Shaping a minibinder for a bacterial glutathione peroxidase

The target is a bacterial glutathione peroxidase: MSNVHDFTVTALTGAPVDLSQYRGKVMLIVNTASKCGFTPQYKGLEALHQQFGERGLEVLGFPCNQFGGQEPGDADEIGAFCEKNYGVSFSLLEKIDVNGSDAEPLFKYLKHAAPGLLGSEAIKWNFTKFLIRKDGSVFKRYAPQTKPEELTTDIAQLLDE

The starting binder has 63 residues: NLEAELRRLERMLKYLDGVVVDIFQQNADGEIDDVEFERRFDAAHARMMEVHAQKERVEAALQ

Co-folded model of the target and the binder:
């Protein structure tokens, strides 16, 4: 049975990232954007990284330009924005698509494993979140308006499993 | 001029972003149900895509 650990993604810097390295850790996977009304959620995502990182949480941000064109910049611009404006220290991956035939394979898997509103797999907006158990199975999908701090109880529970 | 048109389109995209955020919040607060959410979201998103396409054409013309 497939799980998140079967996938390799690409870091914002261009290096391959084999997700099997995160076996035994809880992962929080989020599609992100720099010019969205939800972009201030980077602060909450960083707070989760700081609060739970030493306990085994990995936060993975995937820039995505599919929603309103709100992530137009290249890797350098995205990296500089996140560091300068929100002090982001969690992992940023390369800009990807999350919907359509060219969607990142990881996101095709995530959407199928945890469908959203009305049973639809399609990601609706920026800052959709997927929480992943230590064994690589998808625990839950969270809508864009769910703030990162609202995940704290679920993250703590998964870390204790 | 094209630069003024670009700024107008950027302001319109920022306004529509706020509309989308509000639609998500209204659904989370229970003010609109999931069916009404989908209808309002689809309309706002379609409008954003139209404005984004116009912006891309203006940007190309400025090069």
């Amino acid at each position: 049975m497939s799980n998140v650990h079967d996938f390799t993604v690409t870091a914002l810097t261009g290096a391959p990232v084999d997700l099997s390295q995160y076996r035994g850790k809880v992962m929080l996977i989020v599609n992100t954007a720099s010019k969205c009304g939800f972009t201030p959620q980077y602060k909450g995502l960083e707070a989760l990284h700081q609060q739970f990182g030493e306990r085994g949480l990995e936060v993975l941000g995937f820039p995505c330009n599919q929603f309103g064109g709100q992530e137009p910049g290249d890797a350098d611009e995205i990296g500089a924005f996140c560091e300068k404006n929100y002090g982001v220290s969690f992992s940023l991956l390369e800009k990807i698509d999350v919907n359509g035939s060219d969607a990142e394979p990881l996101f095709k898997y995530l959407k199928h494993a945890a469908p959203g509103l009305l049973g639809s797999e399609a990601i609706k907006w920026n800052f959709t979140k997927f929480l992943i158990r230590k064994d690589g199975s998808v625990f839950k999908r969270y809508a864009p308006q769910t703030k990162p701090e609202e995940l704290t109880t679920d993250i703590a529970q998964l870390l204790d499993e | 001029n094209l630069e003024a048109e670009l700024r107008r389109l950027e302001r319109m995209l920022k306004y529509l972003d706020g509309v989308v955020v509000d639609i998500f919040q209204q659904n989370a607060d229970g003010e609109i149900d999931d069916v009404e959410f989908e209808r309002r979201f689809d309309a706002a998103h379609a409008r954003m895509m139209e404005v984004h396409a116009q912006k891309e054409r203006v940007e190309a013309a400025l090069q």

The site is mostly loops. The target offers hydrophobic side chains (F38, F67, L117, L118, W125), glycines (G37, G68, G69) and polar groups (Q70, K124, Q145), and two binder helices lie against them. All structures and binding outcomes here come from computation, not measurement. Each step mutates the baseline, the best design so far, and mutated positions always belong to the binder.

Step 1 changes M to K at position 49 and H to F at 52. M49 grazes the target's G68, and H52 rests on its G69. Does the variant gain or lose predicted affinity?

Result: Neither; it is about unchanged, and the baseline stays. F52 covers both glycines, while K49 makes no lasting contact.

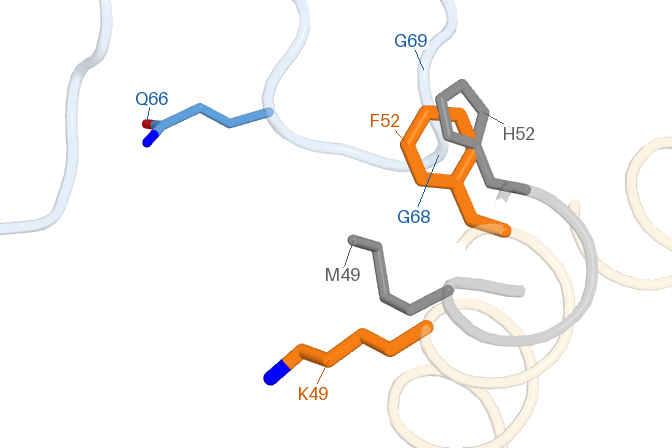
H52F and M49K near target Q66, G68 and G69, with old side chains gray, new ones orange and target residues blue. These views use one predicted model apiece and draw its polar contacts as dashes; the description keeps to bonds found in a majority of the models.

Step 2 changes F to T at position 24, N to K at 27 and H to A at 52. F24 nestles among target F38, W125, P144 and Q145, N27 brushes Q145, and H52 meets G69. Gain, loss or neutral for predicted binding?

Result: A large loss. No reliable binding arrangement emerges. Removing the well-surrounded F24 ring is a plausible cause, though it is not tested alone.

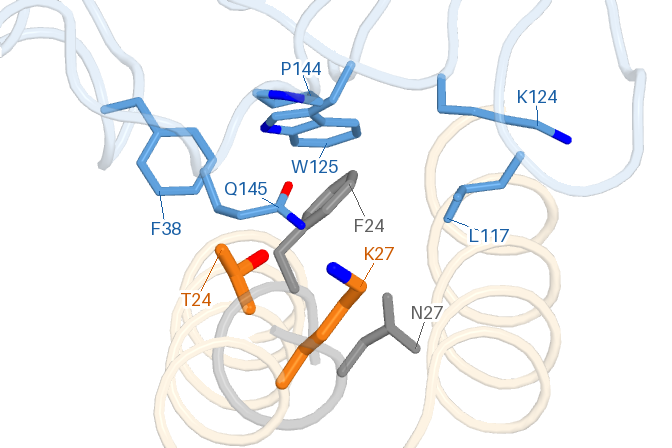
F24T and N27K near target F38, W125, P144 and Q145.

Step 3 changes V to I at positions 20 and 21. V20 touches the target's W125, and V21 its G37 and F38. What is the predicted verdict?

Result: Beneficial, and both mutations enter the baseline. The isoleucines keep the same partners, so an extra carbon at one or both positions probably fills the space more snugly.

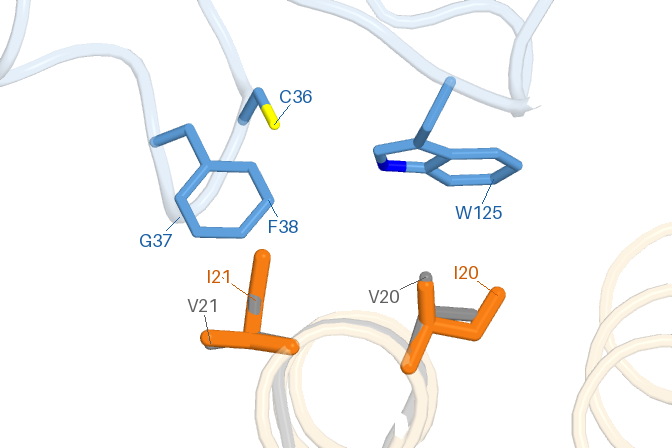
V20I and V21I near target G37, F38 and W125.

Step 4 changes D to N at position 17 and H to Y at 45. D17 hydrogen-bonds to the target's Q70 and G37 backbone, and H45 leans on its W125. Is this a stronger predicted binder than the baseline?

Result: No, much weaker. Y45 keeps W125 and adds target F67 and a bond to the Q66 backbone, but N17 loses the G37 bond. Binder F24 also loses a backbone bond to target Q145. Aspartate's charge may suit the G37 backbone better, or tyrosine's hydroxyl may shift the binder.

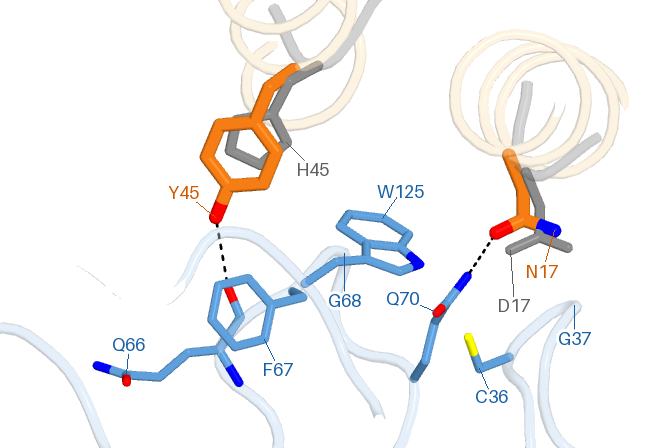
D17N and H45Y near target G37, Q66, F67, Q70 and W125.

Step 5 changes D to E at position 34 and F to R at 37. Both old residues touch the target's L117, and D34 also its L118. Does modelled affinity rise or fall?

Result: It falls. E34 keeps only L117, and R37 merely skims target L117 and Q145. A charged arginine is probably a poor substitute for a ring against leucine.

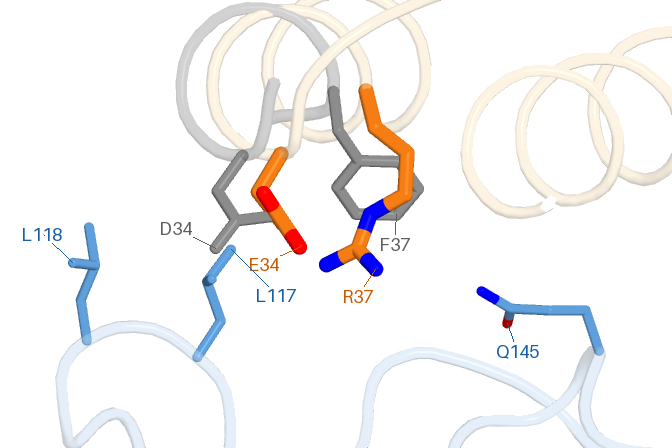
D34E and F37R near target L117, L118 and Q145.

Step 6 changes F to M at position 37 and E to R at 38. Both old residues meet target L117, and E38 also touches L118 and forms a salt bridge with K124. Is the predicted effect a gain, a loss or neutral?

Result: A large loss, with no dependable placement of the binder. Arginine may repel the target's K124, and losing the F37 ring could add to the cost.

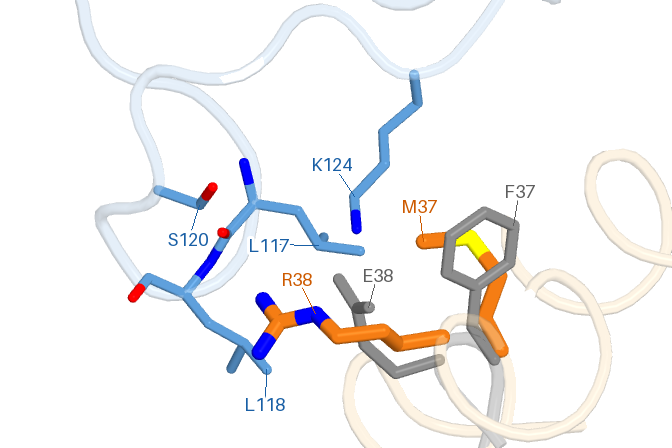
F37M and E38R, laid onto the baseline's pose, near target L117, L118 and K124.

Step 7 changes N to H at position 27, M to Q at 49 and H to Y at 52. N27 grazes target L117 and Q145, M49 has no stable partner, and H52 sits on target G69. What is the computed verdict?

Result: Beneficial, and all three are carried forward. H27 settles against L117, Y52 spans target G68 and G69, and Q49 stays free. Flat rings can lie close against glycine, but similar coverage brings no gain in step 1, so H27 may matter more.

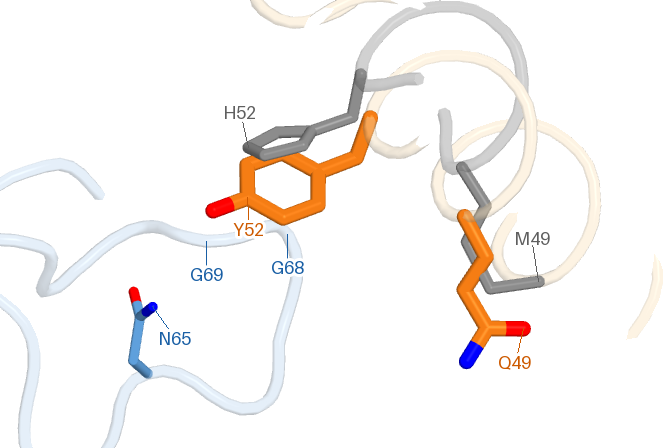
H52Y and M49Q near target N65, G68 and G69.

Step 8 changes F to H at position 24, H to I at 27 and D to Y at 34. F24 contacts target F38, K124, W125, P144 and Q145, H27 meets L117, and D34 meets L117 and L118. Is the variant expected to bind more strongly?

Result: No, far more weakly. I27 and Y34 keep their partners, but H24 loses F38, K124 and the backbone bond to Q145. A smaller, more polar ring seems ill suited to this largely hydrophobic spot.

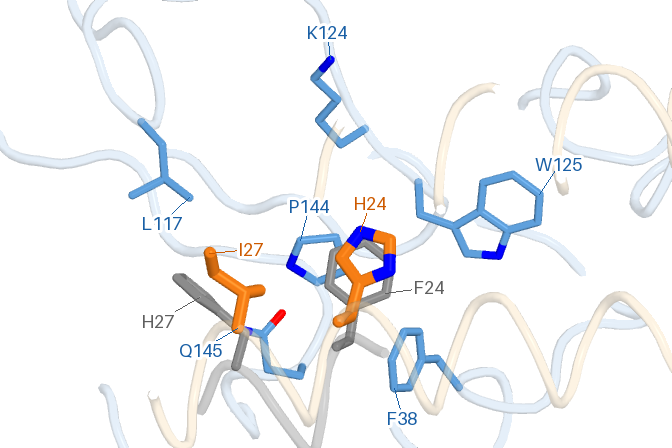
F24H and H27I near target F38, L117, W125 and Q145.

Step 9 changes M to F at position 48 and Y to K at 52. M48 lies against the target's G68 and W125, and Y52 against its G68 and G69. Is predicted affinity gained or lost?

Result: Lost, by a wide margin. Both new residues touch only G68. Flexible methionine may reach W125 where a rigid ring cannot, and lysine has no flat face for the glycines.

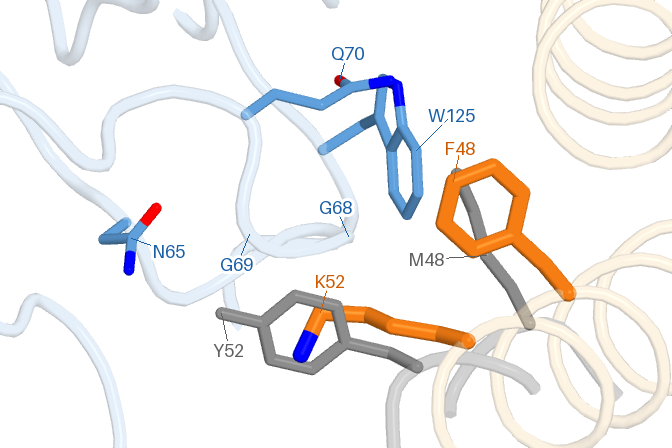
M48F and Y52K near target G68, G69 and W125.

Step 10 changes I to S at position 20 and F to W at 37. I20 touches the target's W125, and F37 its L117. Gain, loss or neutral for modelled binding?

Result: A large loss. S20 still meets W125, W37 adds target K124, and new polar links form elsewhere, while binder F24 and A28 give up interactions with target Q145. The contacts don't readily explain so big a drop, though small, polar serine probably covers tryptophan poorly.

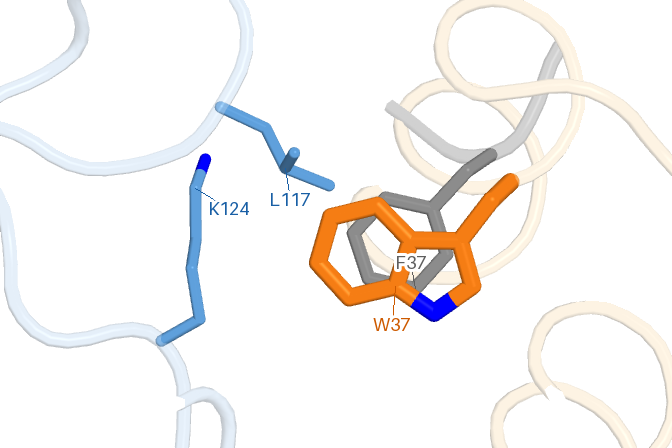
F37W near target L117 and K124.

Step 11 changes F to Y at position 24 and Y to F at 52. F24 occupies the cluster around target F38 and W125, and Y52 covers target G68 and G69. What verdict does the prediction give?

Result: Neutral, so the baseline stands. Y24 keeps target F38, W125, P144 and Q145 but loses K124 and the backbone bond to Q145, and F52 keeps only G69. Either ring appears acceptable at both positions.

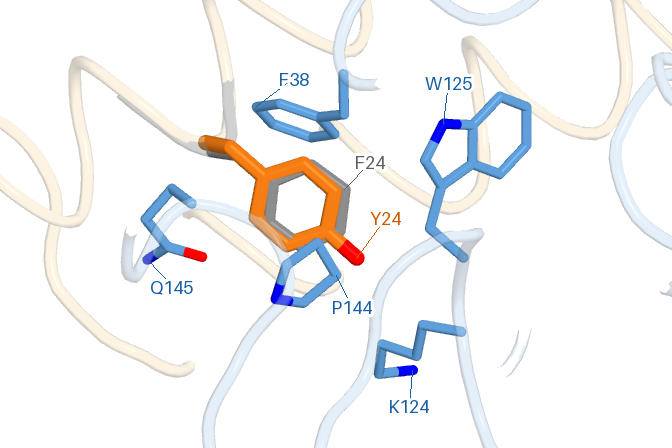
F24Y near target F38, W125, P144 and Q145.

Step 12 changes F to L at position 24, D to I at 34 and M to A at 48. On the target, F24 meets the F38 cluster, D34 meets L117 and L118, and M48 meets G68 and W125. Is predicted binding stronger than the baseline's?

Result: No, much weaker, and no convincing complex forms. Shrinking two side chains that touch W125 is a likely reason, although the three effects cannot be separated.

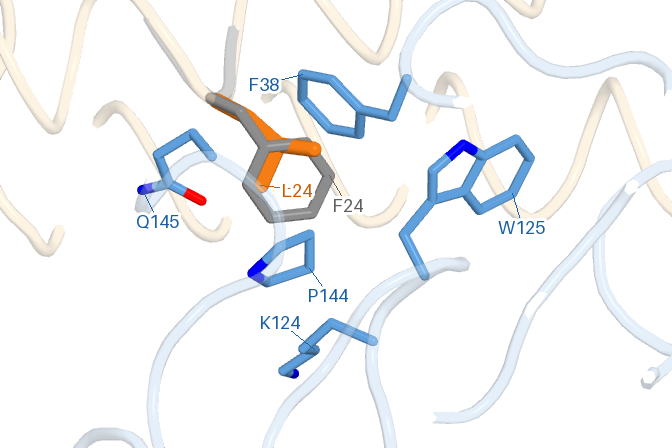
F24L near target F38, W125, P144 and Q145.

Step 13 changes F to V at position 24 and E to W at 38. F24 sits in the target's F38 cluster, while E38 touches its L118 and pairs with its K124. Does computed affinity go up or down?

Result: Sharply down, and the binder's position becomes uncertain. Valine is probably too short to replace the ring, and tryptophan cannot form the salt bridge.

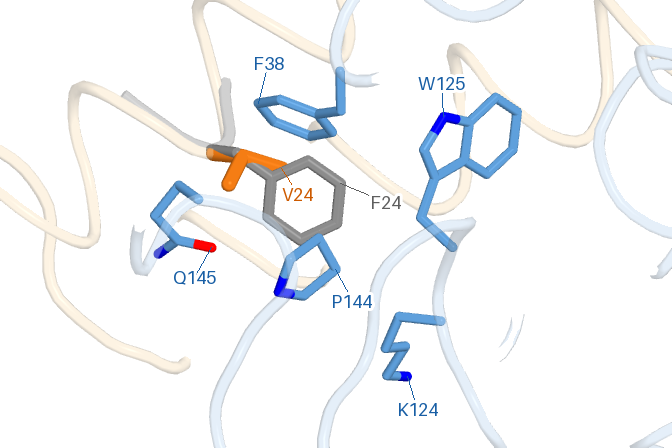
F24V, laid onto the baseline's pose, near target F38, K124 and W125.

Step 14 changes H to F at position 45 and E to K at 56. H45 rests on target W125, and E56 has no regular contact with the target. The predicted verdict?

Result: Strongly beneficial, and both join the baseline. F45 touches target F67 as well as W125, and binder Q49 now hydrogen-bonds to the target's G68 backbone. A hydrophobic ring joining two aromatic residues is the likeliest explanation. K56 stays unengaged, though its charge could contribute.

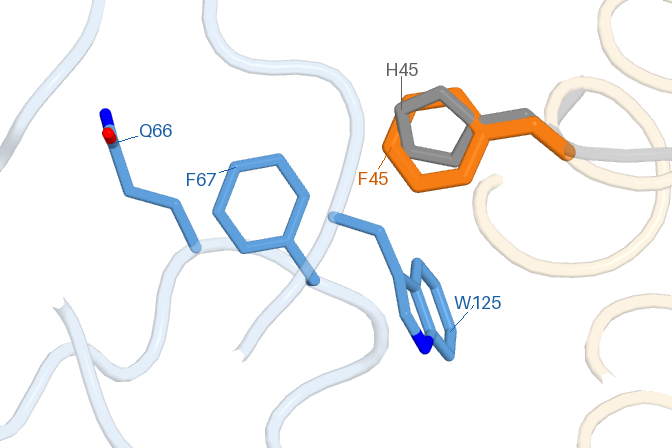
H45F near target Q66, F67 and W125.

Step 15 changes D to N at position 17 and F to L at 37. D17 touches target C36 and bonds to Q70 and the G37 backbone, while F37 meets target L117 and K124. Is this a stronger binder in the model?

Result: No, far weaker. N17 keeps only Q70, L37 keeps only L117, and binder Q49 loses its new bond. Asparagine again gives up the G37 bond, as in step 4, which suggests that the carboxylate matters.

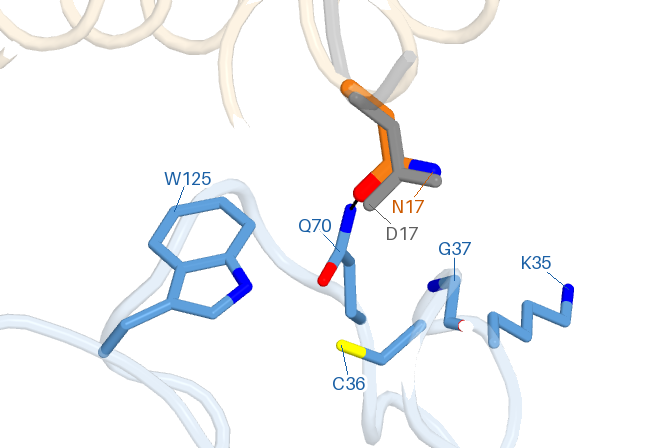
D17N near target C36, G37 and Q70.

Step 16 changes F to W at position 37 and F to T at 41. Both phenylalanines lie against the target's K124, and F37 also against its L117. Does predicted binding show a gain, a loss or no change?

Result: A large loss. W37 keeps both partners, but T41 has none, and binder H27 and E38 slip off L117. Threonine may be too short, or the bulky tryptophan, also present in step 10, may displace its neighbours.

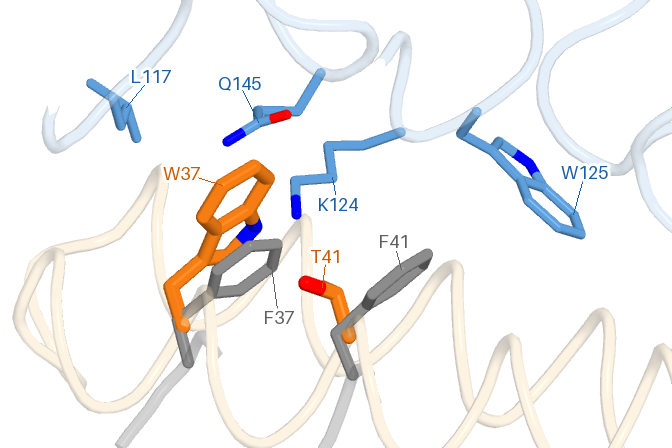
F37W and F41T near target L117, K124 and W125.

The best design is the step 14 variant, which also carries the mutations from steps 3 and 7 and is predicted to bind far better than the start: NLEAELRRLERMLKYLDGVIIDIFQQHADGEIDDVEFERRFDAAFARMQEVYAQKKRVEAALQ

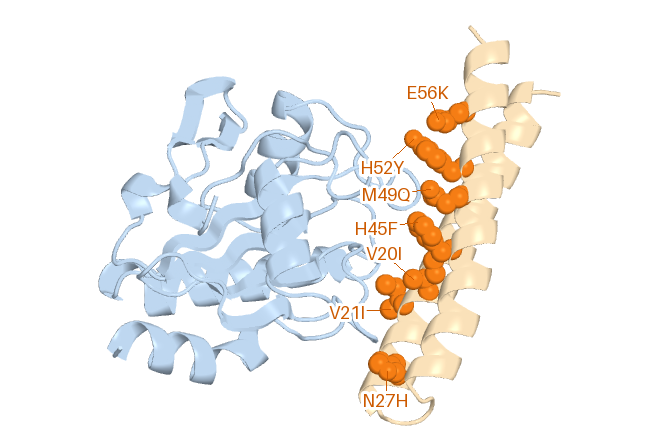
The whole final complex, with the target pale blue, the binder pale orange and side chains that differ from the start as orange spheres.

The predictions favor hydrophobic cover around the target's W125, F38 and F67. On the binder, that means isoleucine at 20 and 21, phenylalanine or tyrosine at 24, phenylalanine at 45 and methionine at 48. They also favor histidine at 27 and phenylalanines at 37 and 41 beside target L117 and K124, and an aromatic ring at 52 over the glycine loop. Two binder acids appear to anchor this surface: D17, bonded to the target's G37 backbone and Q70, and E38, paired with its K124.

The predictions disfavor smaller side chains at 24, serine at 20, threonine at 41, lysine at 52, and the replacements tried for D17, F37, E38 and M48. Because every step changes several residues, each of these preferences is an inference.